User: A phenylalanine sits in a helix just ahead of several acidic residues. How does an antibody Fv fit this site on the DUF7662 domain-containing protein from Cytobacillus?

Target: MSNRNSKYEPLQNFLKFQKTKSIKMTFFEVEDILGFTLPKSAYEHEAWWDKSDSHTQSFAWKNAHFIAKPNLKEKKVEFVKHIED

Starting Fv: VH: DVQLQESGPSLVKPSQTLSLTCSVTGDSISDNVWSWIRKFPGNRLEYMGYVRYEGLTYYNPSLKSRISITRDTSKNQYYLDLNSVTTEDTATYYCANTRKGYWGQGTLVTVSA VL: DIVLTQSPATLSVTPGNSVSLSCRASQSLELFLHWYQQKSHESPRLLIKYAVQLDSGIPSRFSGSGSGTDFTLSINSVETEDFGMYFCQQLHDGILTFGGGTKLEIK

Predicted complex (target, then binder):
């Protein structure tokens, strides 16, 4: 069952059910989907949420075709659907 | 195996503070979200609030001025204090981690003169 | 505040028939709605998470649908063990509430 990005896979699966162009959720809602607390860097650094391939968590939204747009002050993230190529 | 167990008085007089303890074994309360929920006579459920990592809390607005949820991570316990109770606070009180589906057995608290 | 309205308040059904229970939210919840079952003298049991996802160990006769403000719990071919209370619970934008419940009883 487990593969690469396995602990973030629940977020990928949740995002694949989205039929809208975007969804905004709190960090708490992300943690609820994942079943574990986000690391401190997710709360402190927008770079944690960027599209970098060196950030294994990013595959959760990238593979579901989303870009993450965090708002650290509000502790929220907006996932916006992105069609590549 | 994870177990949650409520403890505290079964009878409280009006205007007093209702204090309950949830003892957790098999998991650490220093992470995740730990809740208090109550069931009234007539089977209505009310989500009272939670405490989460770093001690952050959420309280149901209907209870906000009367409720306090705290924790002691060294004892792996978290607590409910509900001030100024009335007979309408008579309910079965549950501690729970709803993310993981863990619930205590519930404790009936009666508020009566 | 978000209000969850469940209907009907009571639903009588003969075992073997299928039923649908409704939960309506006063504001959009996206998919952040859960369904619980509570039988007499038991703690609540999670059935459906995030509107559509069956929880582990829950029979496949249960399913969830809907998004936004209108949500449905469906039970295909009701069994005698299914009678009891059913609650929806929202968990969106840091707000947690339960609906008023639907009692599923034998006809």
């Amino acid at each position: 069952m487990s593969n690469r990005n396995s602990k973030y896979e629940p977020l990928q699966n949740f995002l694949k059910f989205q039929k809208t162009k975007s969804i905004k959720m709190t960090f708490f809602e992300v943690e609820d989907i994942l079943g574990f607390t986000l690391p401190k860097s997710a709360y402190e650094h927008e770079a944690w949420w960027d599209k970098s391939d060196s950030h294994t968590q990013s595959f959760a939204w990238k593979n579901a075709h989303f870009i993450a747009k965090p708002n650290l002050k509000e502790k929220k993230v907006e996932f916006v659907k992105h069609i590549e190529d | 195996d994870v177990q949650l167990q409520e403890s505290g008085p079964s009878l409280v007089k009006p205007s007093q503070t209702l204090s309950l303890t949830c003892s957790v074994t098999g998991d650490s309360i220093s992470d995740n979200v730990w809740s208090w929920i109550r069931k009234f006579p007539g089977n209505r459920l009310e989500y009272m609030g939670y405490v989460r990592y770093e001690g952050l809390t959420y309280y149901n607005p209907s209870l906000k001025s009367r409720i306090s949820i705290t924790r002691d991570t060294s004892k792996n316990q978290y607590y409910l204090d509900l001030n100024s109770v009335t007979t309408e606070d008579t309910a079965t009180y549950y501690c729970a981690n709803t993310r993981k589906g863990y619930w205590g057995q519930g404790t009936l608290v009666t508020v009566s003169a | 505040d978000i209000v969850l309205t469940q209907s009907p308040a009571t639903l009588s059904v003969t075992p073997g028939n299928s039923v649908s229970l409704s939960c309506r939210a006063s504001q959009s919840l996206e998919l952040f709605l859960h369904w619980y079952q509570q039988k007499s003298h038991e703690s609540p049991r999670l059935l459906i998470k995030y509107a559509v996802q069956l929880d582990s160990g829950i029979p496949s006769r249960f399913s969830g649908s809907g998004s936004g403000t209108d949500f449905t719990l469906s039970i295909n071919s009701v069994e005698t063990e299914d009678f009891g209370m059913y609650f929806c619970q929202q968990l969106h934008d840091g707000i947690l509430t339960f609906g008023g419940g639907t009692k599923l009883e034998i006809k």

Reply: That residue is F28, followed by E29, E31 and D32. The heavy chain covers F28 and reaches loop residue T37, while the light chain meets F14, F17 and I33. Binder residues carry H: or L:, target residues have no prefix, and numbering is sequential along each chain. All structures and binding effects are a model's presumably reasonable guesses, not measurements.

User: The first trial is Y to H at position H:50, in CDR-H2. What happens?

Reply: Predicted binding hardly changes. The tyrosine only grazes F28, and histidine makes no lasting contact. H:Y58 now rests against F28, perhaps compensating. The starting Fv remains the working design.

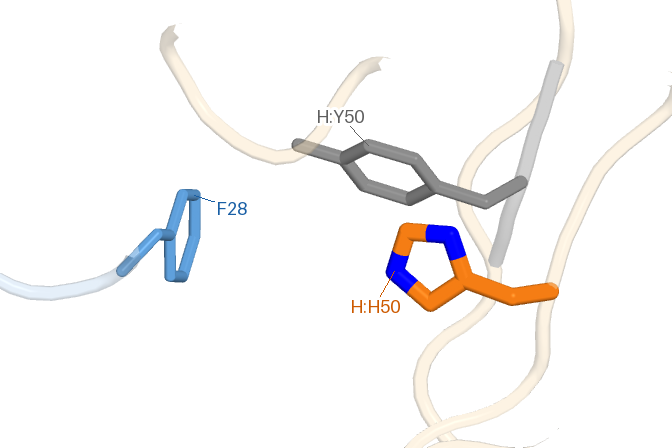
Y to H at position H:50 near F28, with the old side chain gray, the new one orange and target residues blue. Here and below, any dashes link polar atoms that lie close in one sampled model; the discussion ignores those that don't recur across predictions.

User: What about F to M at position L:32 with L to N at position L:91?

Reply: Expected affinity is about the same, so neither is kept. In CDR-L1, methionine retains the ring's contacts with F14 and E29 but loses M25. In CDR-L3, asparagine turns a marginal contact into a hydrogen bond with D32. Loss and gain may cancel.

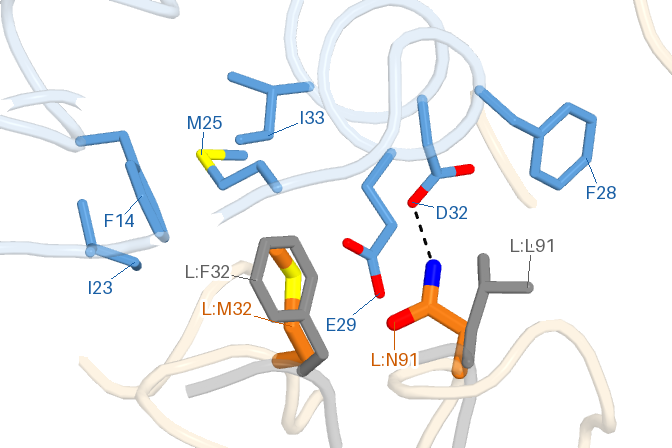
F to M at position L:32 and L to N at position L:91, with F14, M25, E29 and D32.

User: And G to D at position H:101, in CDR-H3?

Reply: It is predicted to bind similarly and is dropped. Neither residue steadily touches the target, though L:H92 loses its hydrogen bond to E29.

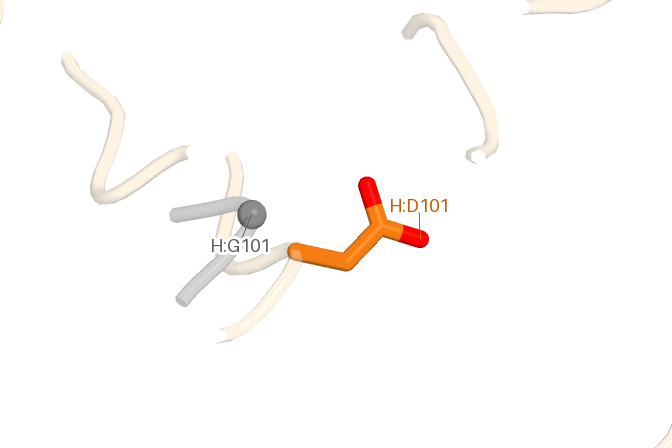
G to D at position H:101, with no target residue close enough to draw.

User: L to M at position L:91?

Reply: No real change is predicted. Flexible methionine settles against F28, which leucine only brushes, while H:Y53 loses its hydrogen bond to E31. Leucine stays.

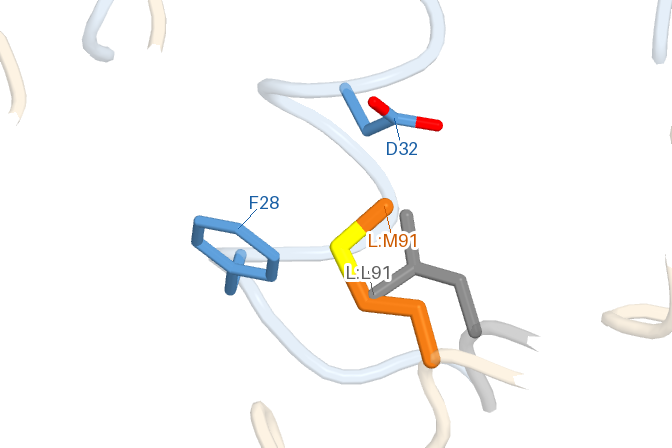
L to M at position L:91, beside F28 and D32.

User: How does L to Q at position L:31, in CDR-L1, fare?

Reply: Predicted affinity stays level. Leucine lies against F14, whereas glutamine leans on I23, trading one nonpolar partner for another. The replacement is not kept.

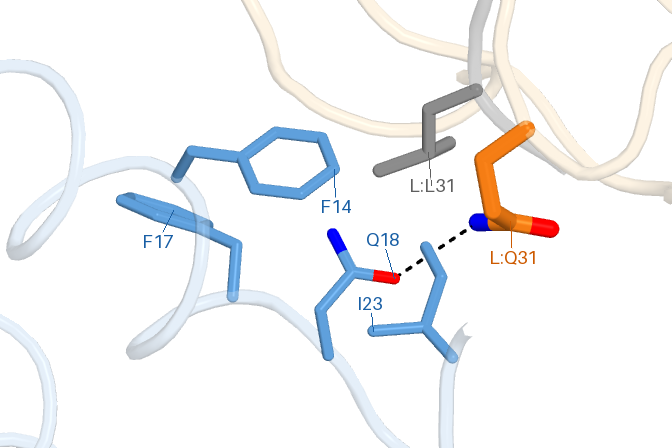
L to Q at position L:31, near F14 and I23.

User: L to T at position L:31 with Q to F at position L:53?

Reply: The pair is expected to bind about as well. Threonine exchanges F14 for a hydrogen bond to Q18. In CDR-L2, phenylalanine extends glutamine's F17 contact to N13 and F14. The L:H92 bond to E29 disappears, possibly offsetting that wider coverage. Neither is carried forward.

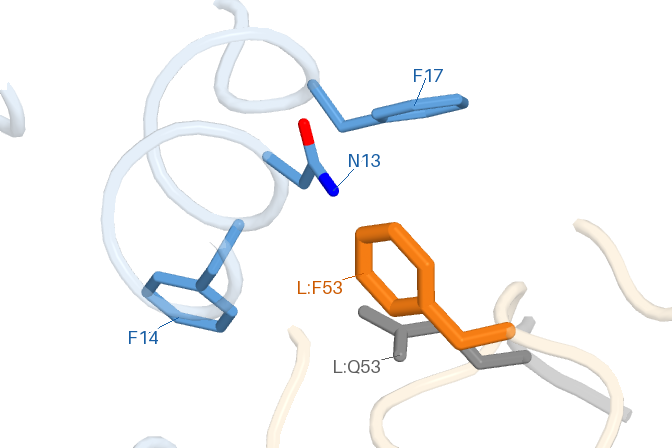
Q to F at position L:53, against N13, F14 and F17.

User: D to N at position H:31 with I to R at position L:95?

Reply: This is predicted to bind better and becomes the working design. In CDR-H1, aspartate's hydrogen bond to T37 gives way to asparagine skimming G35. Neither residue at L:95, in CDR-L3, steadily touches the target. The pose shifts: H:R52 gains a salt bridge to D32 and H:Y53 meets G35 and F36, while L:Y50 loses some contacts. A more positive binder may suit this acidic patch, but neither replacement can be credited alone.

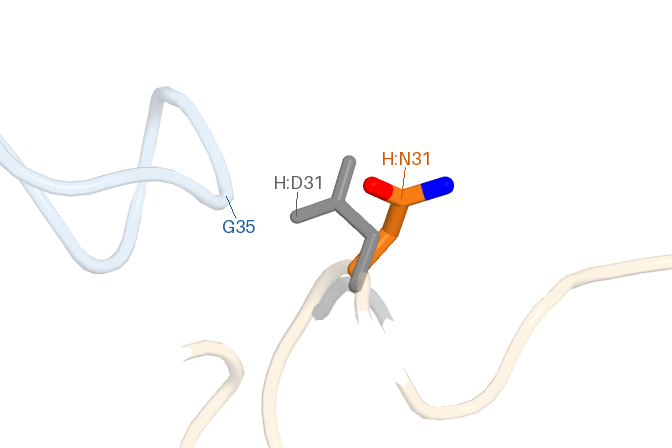
D to N at position H:31 near G35, with the old binder laid onto the new pose.

User: F to L at position L:32 with V to T at position L:52?

Reply: Together they are expected to reduce affinity, so both are discarded. Leucine keeps F14 and E29 but gives up the ring's reach to I23 and M25. In CDR-L2, threonine grazes F17 just as valine does. This trial cannot separate their effects.

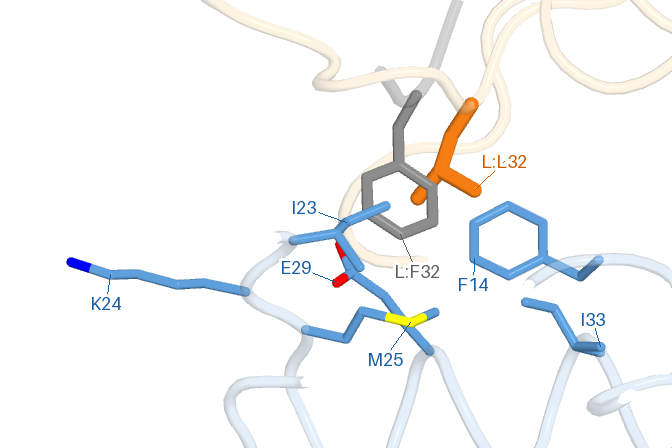
F to L at position L:32, near F14, I23, M25 and E29.

User: N to G at position H:32 with Q to E at position L:53?

Reply: That variant is expected to be a weaker binder and is set aside. Glycine loses a CDR-H1 backbone hydrogen bond to G35, perhaps by loosening the loop. Glutamate still touches F17 but brings charge beside a nonpolar ring. Either could be responsible.

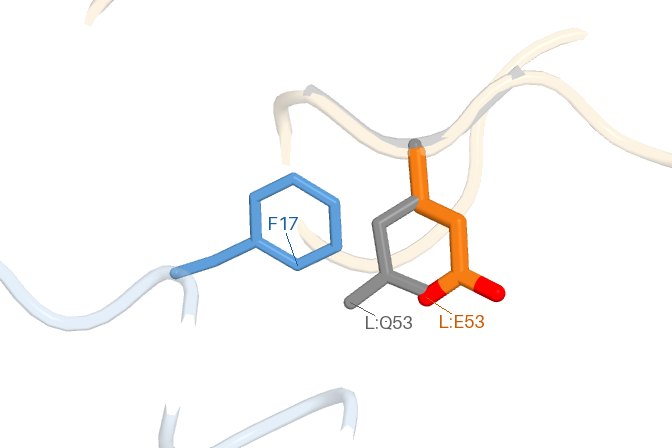
Q to E at position L:53 beside F17, with the old binder laid onto the new pose.

User: What does F to L at position L:32 do alone?

Reply: Predicted binding is essentially unchanged, although I23 and M25 are again lost. The earlier drop therefore seems to involve threonine at L:52, alone or in combination, which the contacts do not explain. Phenylalanine stays.

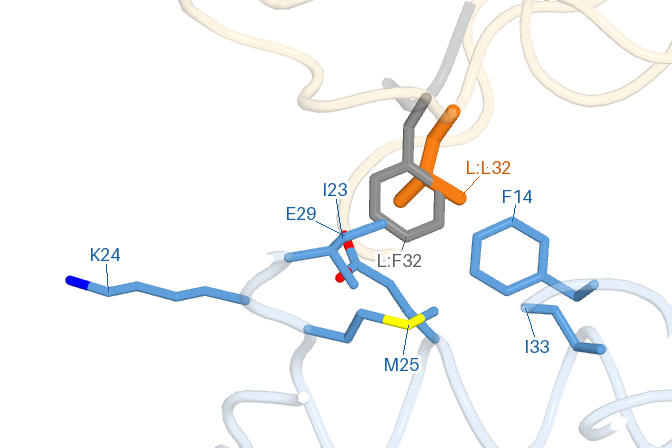
F to L at position L:32, with F14, I23, M25 and E29.

User: H to R at position L:92, in CDR-L3?

Reply: It is predicted to bind far better and joins the working design. Histidine hydrogen-bonds to E29, whereas arginine forms a salt bridge with it and also bonds to the K24 backbone. Its length and positive charge probably let it hold both helix and strand. L:E30 also gains Q18 and I23, though H:Y53 loses contacts.

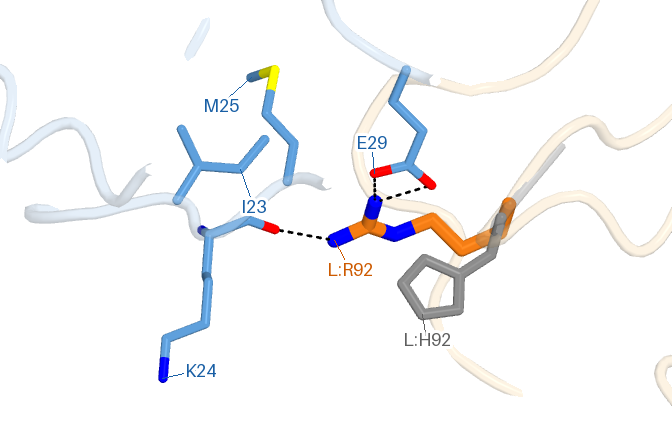
H to R at position L:92, near K24 and E29.

User: R to K at position H:52 with L to F at position L:31?

Reply: The pair is predicted to bind worse and is dropped. The pose shifts. Arginine covers F28 and pairs with E31, while lysine pairs with D32 instead. The bulkier phenylalanine meets T20 in place of leucine's F14 and F17, and L:E30 loses Q18 and I23. Disturbance of CDR-L1 may contribute, but the cause is not isolated.

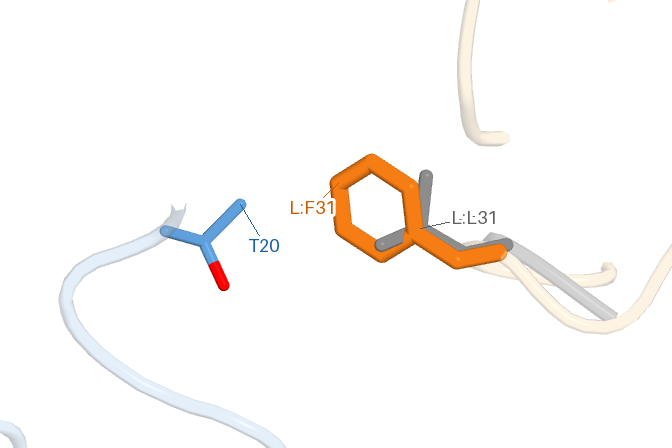
L to F at position L:31 near T20, with the old binder laid onto the new pose.

User: Y to D at position H:53 with L to Y at position L:96?

Reply: These are expected to enhance affinity, and both enter the working design. In CDR-H2, aspartate hydrogen-bonds to T37, which tyrosine only leans on. In CDR-L3, leucine has no lasting contact, but tyrosine lies against F28 and D32 and hydrogen-bonds to the latter. A ring with a hydroxyl plausibly suits this aromatic and acidic pair. H:V33, H:Y50 and H:R99 also close around F28. Each replacement's share is unknown.

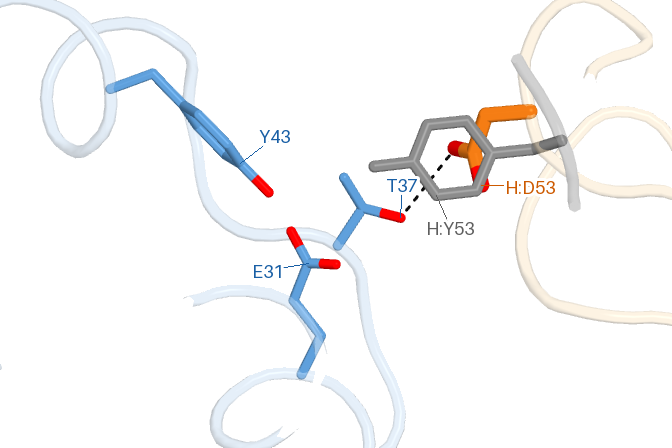
Y to D at position H:53, near E31, T37 and Y43.

User: R to K at position H:99 with Y to D at position L:50?

Reply: The result is expected to be a much weaker binder, so neither stays. In CDR-H3, arginine contacts F28 and E31, bonds to the F28 backbone and forms a salt bridge with D32, while lysine merely touches D32. In CDR-L2, aspartate keeps F14 but loses tyrosine's I33 contact and its hydrogen bonds to the D32 and I33 backbone. Both losses could matter.

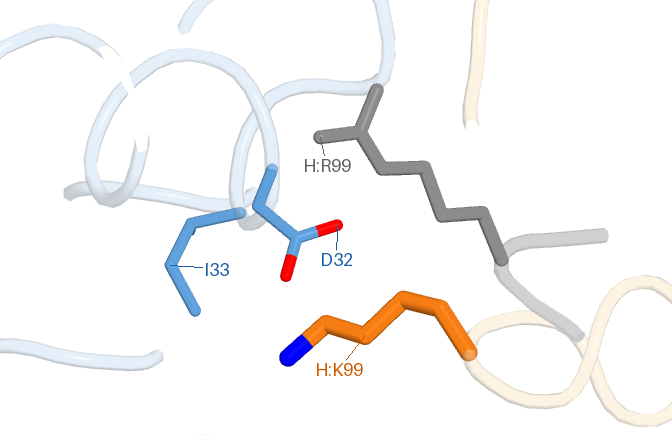
R to K at position H:99 near D32 and I33, with the old binder laid onto the new pose.

User: R to G at position H:52?

Reply: Expected affinity barely moves, even though the F28 contact and E31 salt bridge vanish. Those interactions appear dispensable here. The working design is unchanged.

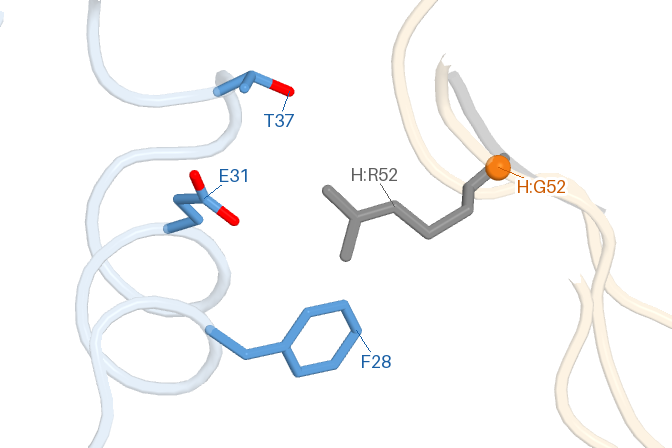
R to G at position H:52, near F28, E31 and T37.

User: Which design comes out best?

Reply: The one carrying H:N31, H:D53, L:R92, L:R95 and L:Y96. It is predicted to bind far better than the start, with a confidently modelled interface.

Final Fv: VH: DVQLQESGPSLVKPSQTLSLTCSVTGDSISNNVWSWIRKFPGNRLEYMGYVRDEGLTYYNPSLKSRISITRDTSKNQYYLDLNSVTTEDTATYYCANTRKGYWGQGTLVTVSA VL: DIVLTQSPATLSVTPGNSVSLSCRASQSLELFLHWYQQKSHESPRLLIKYAVQLDSGIPSRFSGSGSGTDFTLSINSVETEDFGMYFCQQLRDGRYTFGGGTKLEIK

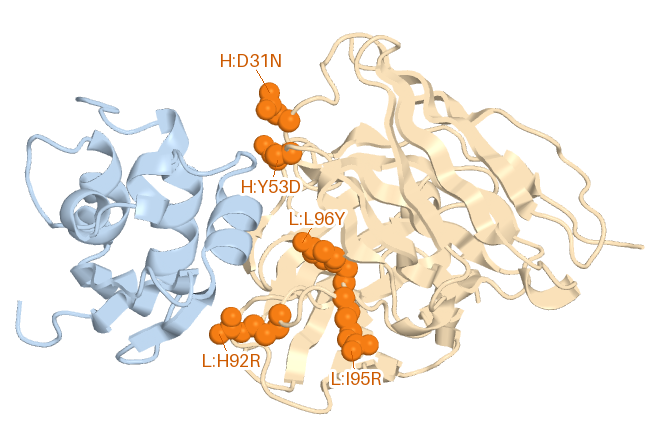
The final complex, with the target pale blue, the binder pale orange and the changed side chains as orange spheres.

User: What does this target want from a binder?

Reply: The predictions favor positive side chains facing E29 and D32. Arginine at L:92 has the clearest support. H:R99 and L:Y50 appear to anchor D32 and the adjoining backbone, although they are only tested together. The predictions also favor tyrosine at L:96 against F28 and D32, paired with aspartate at H:53 for T37, and neutral asparagine at H:31, paired with arginine at L:95.

Nonpolar L:L31 and L:F32 cover F14 and its neighbors but tolerate some substitution, and H:52 can lose its side chain. Above all, avoid replacing H:R99 and L:Y50 together with lysine and aspartate. Glycine at H:32 with glutamate at L:53, lysine at H:52 with phenylalanine at L:31, and threonine at L:52 with leucine at L:32 are also predicted to bind worse.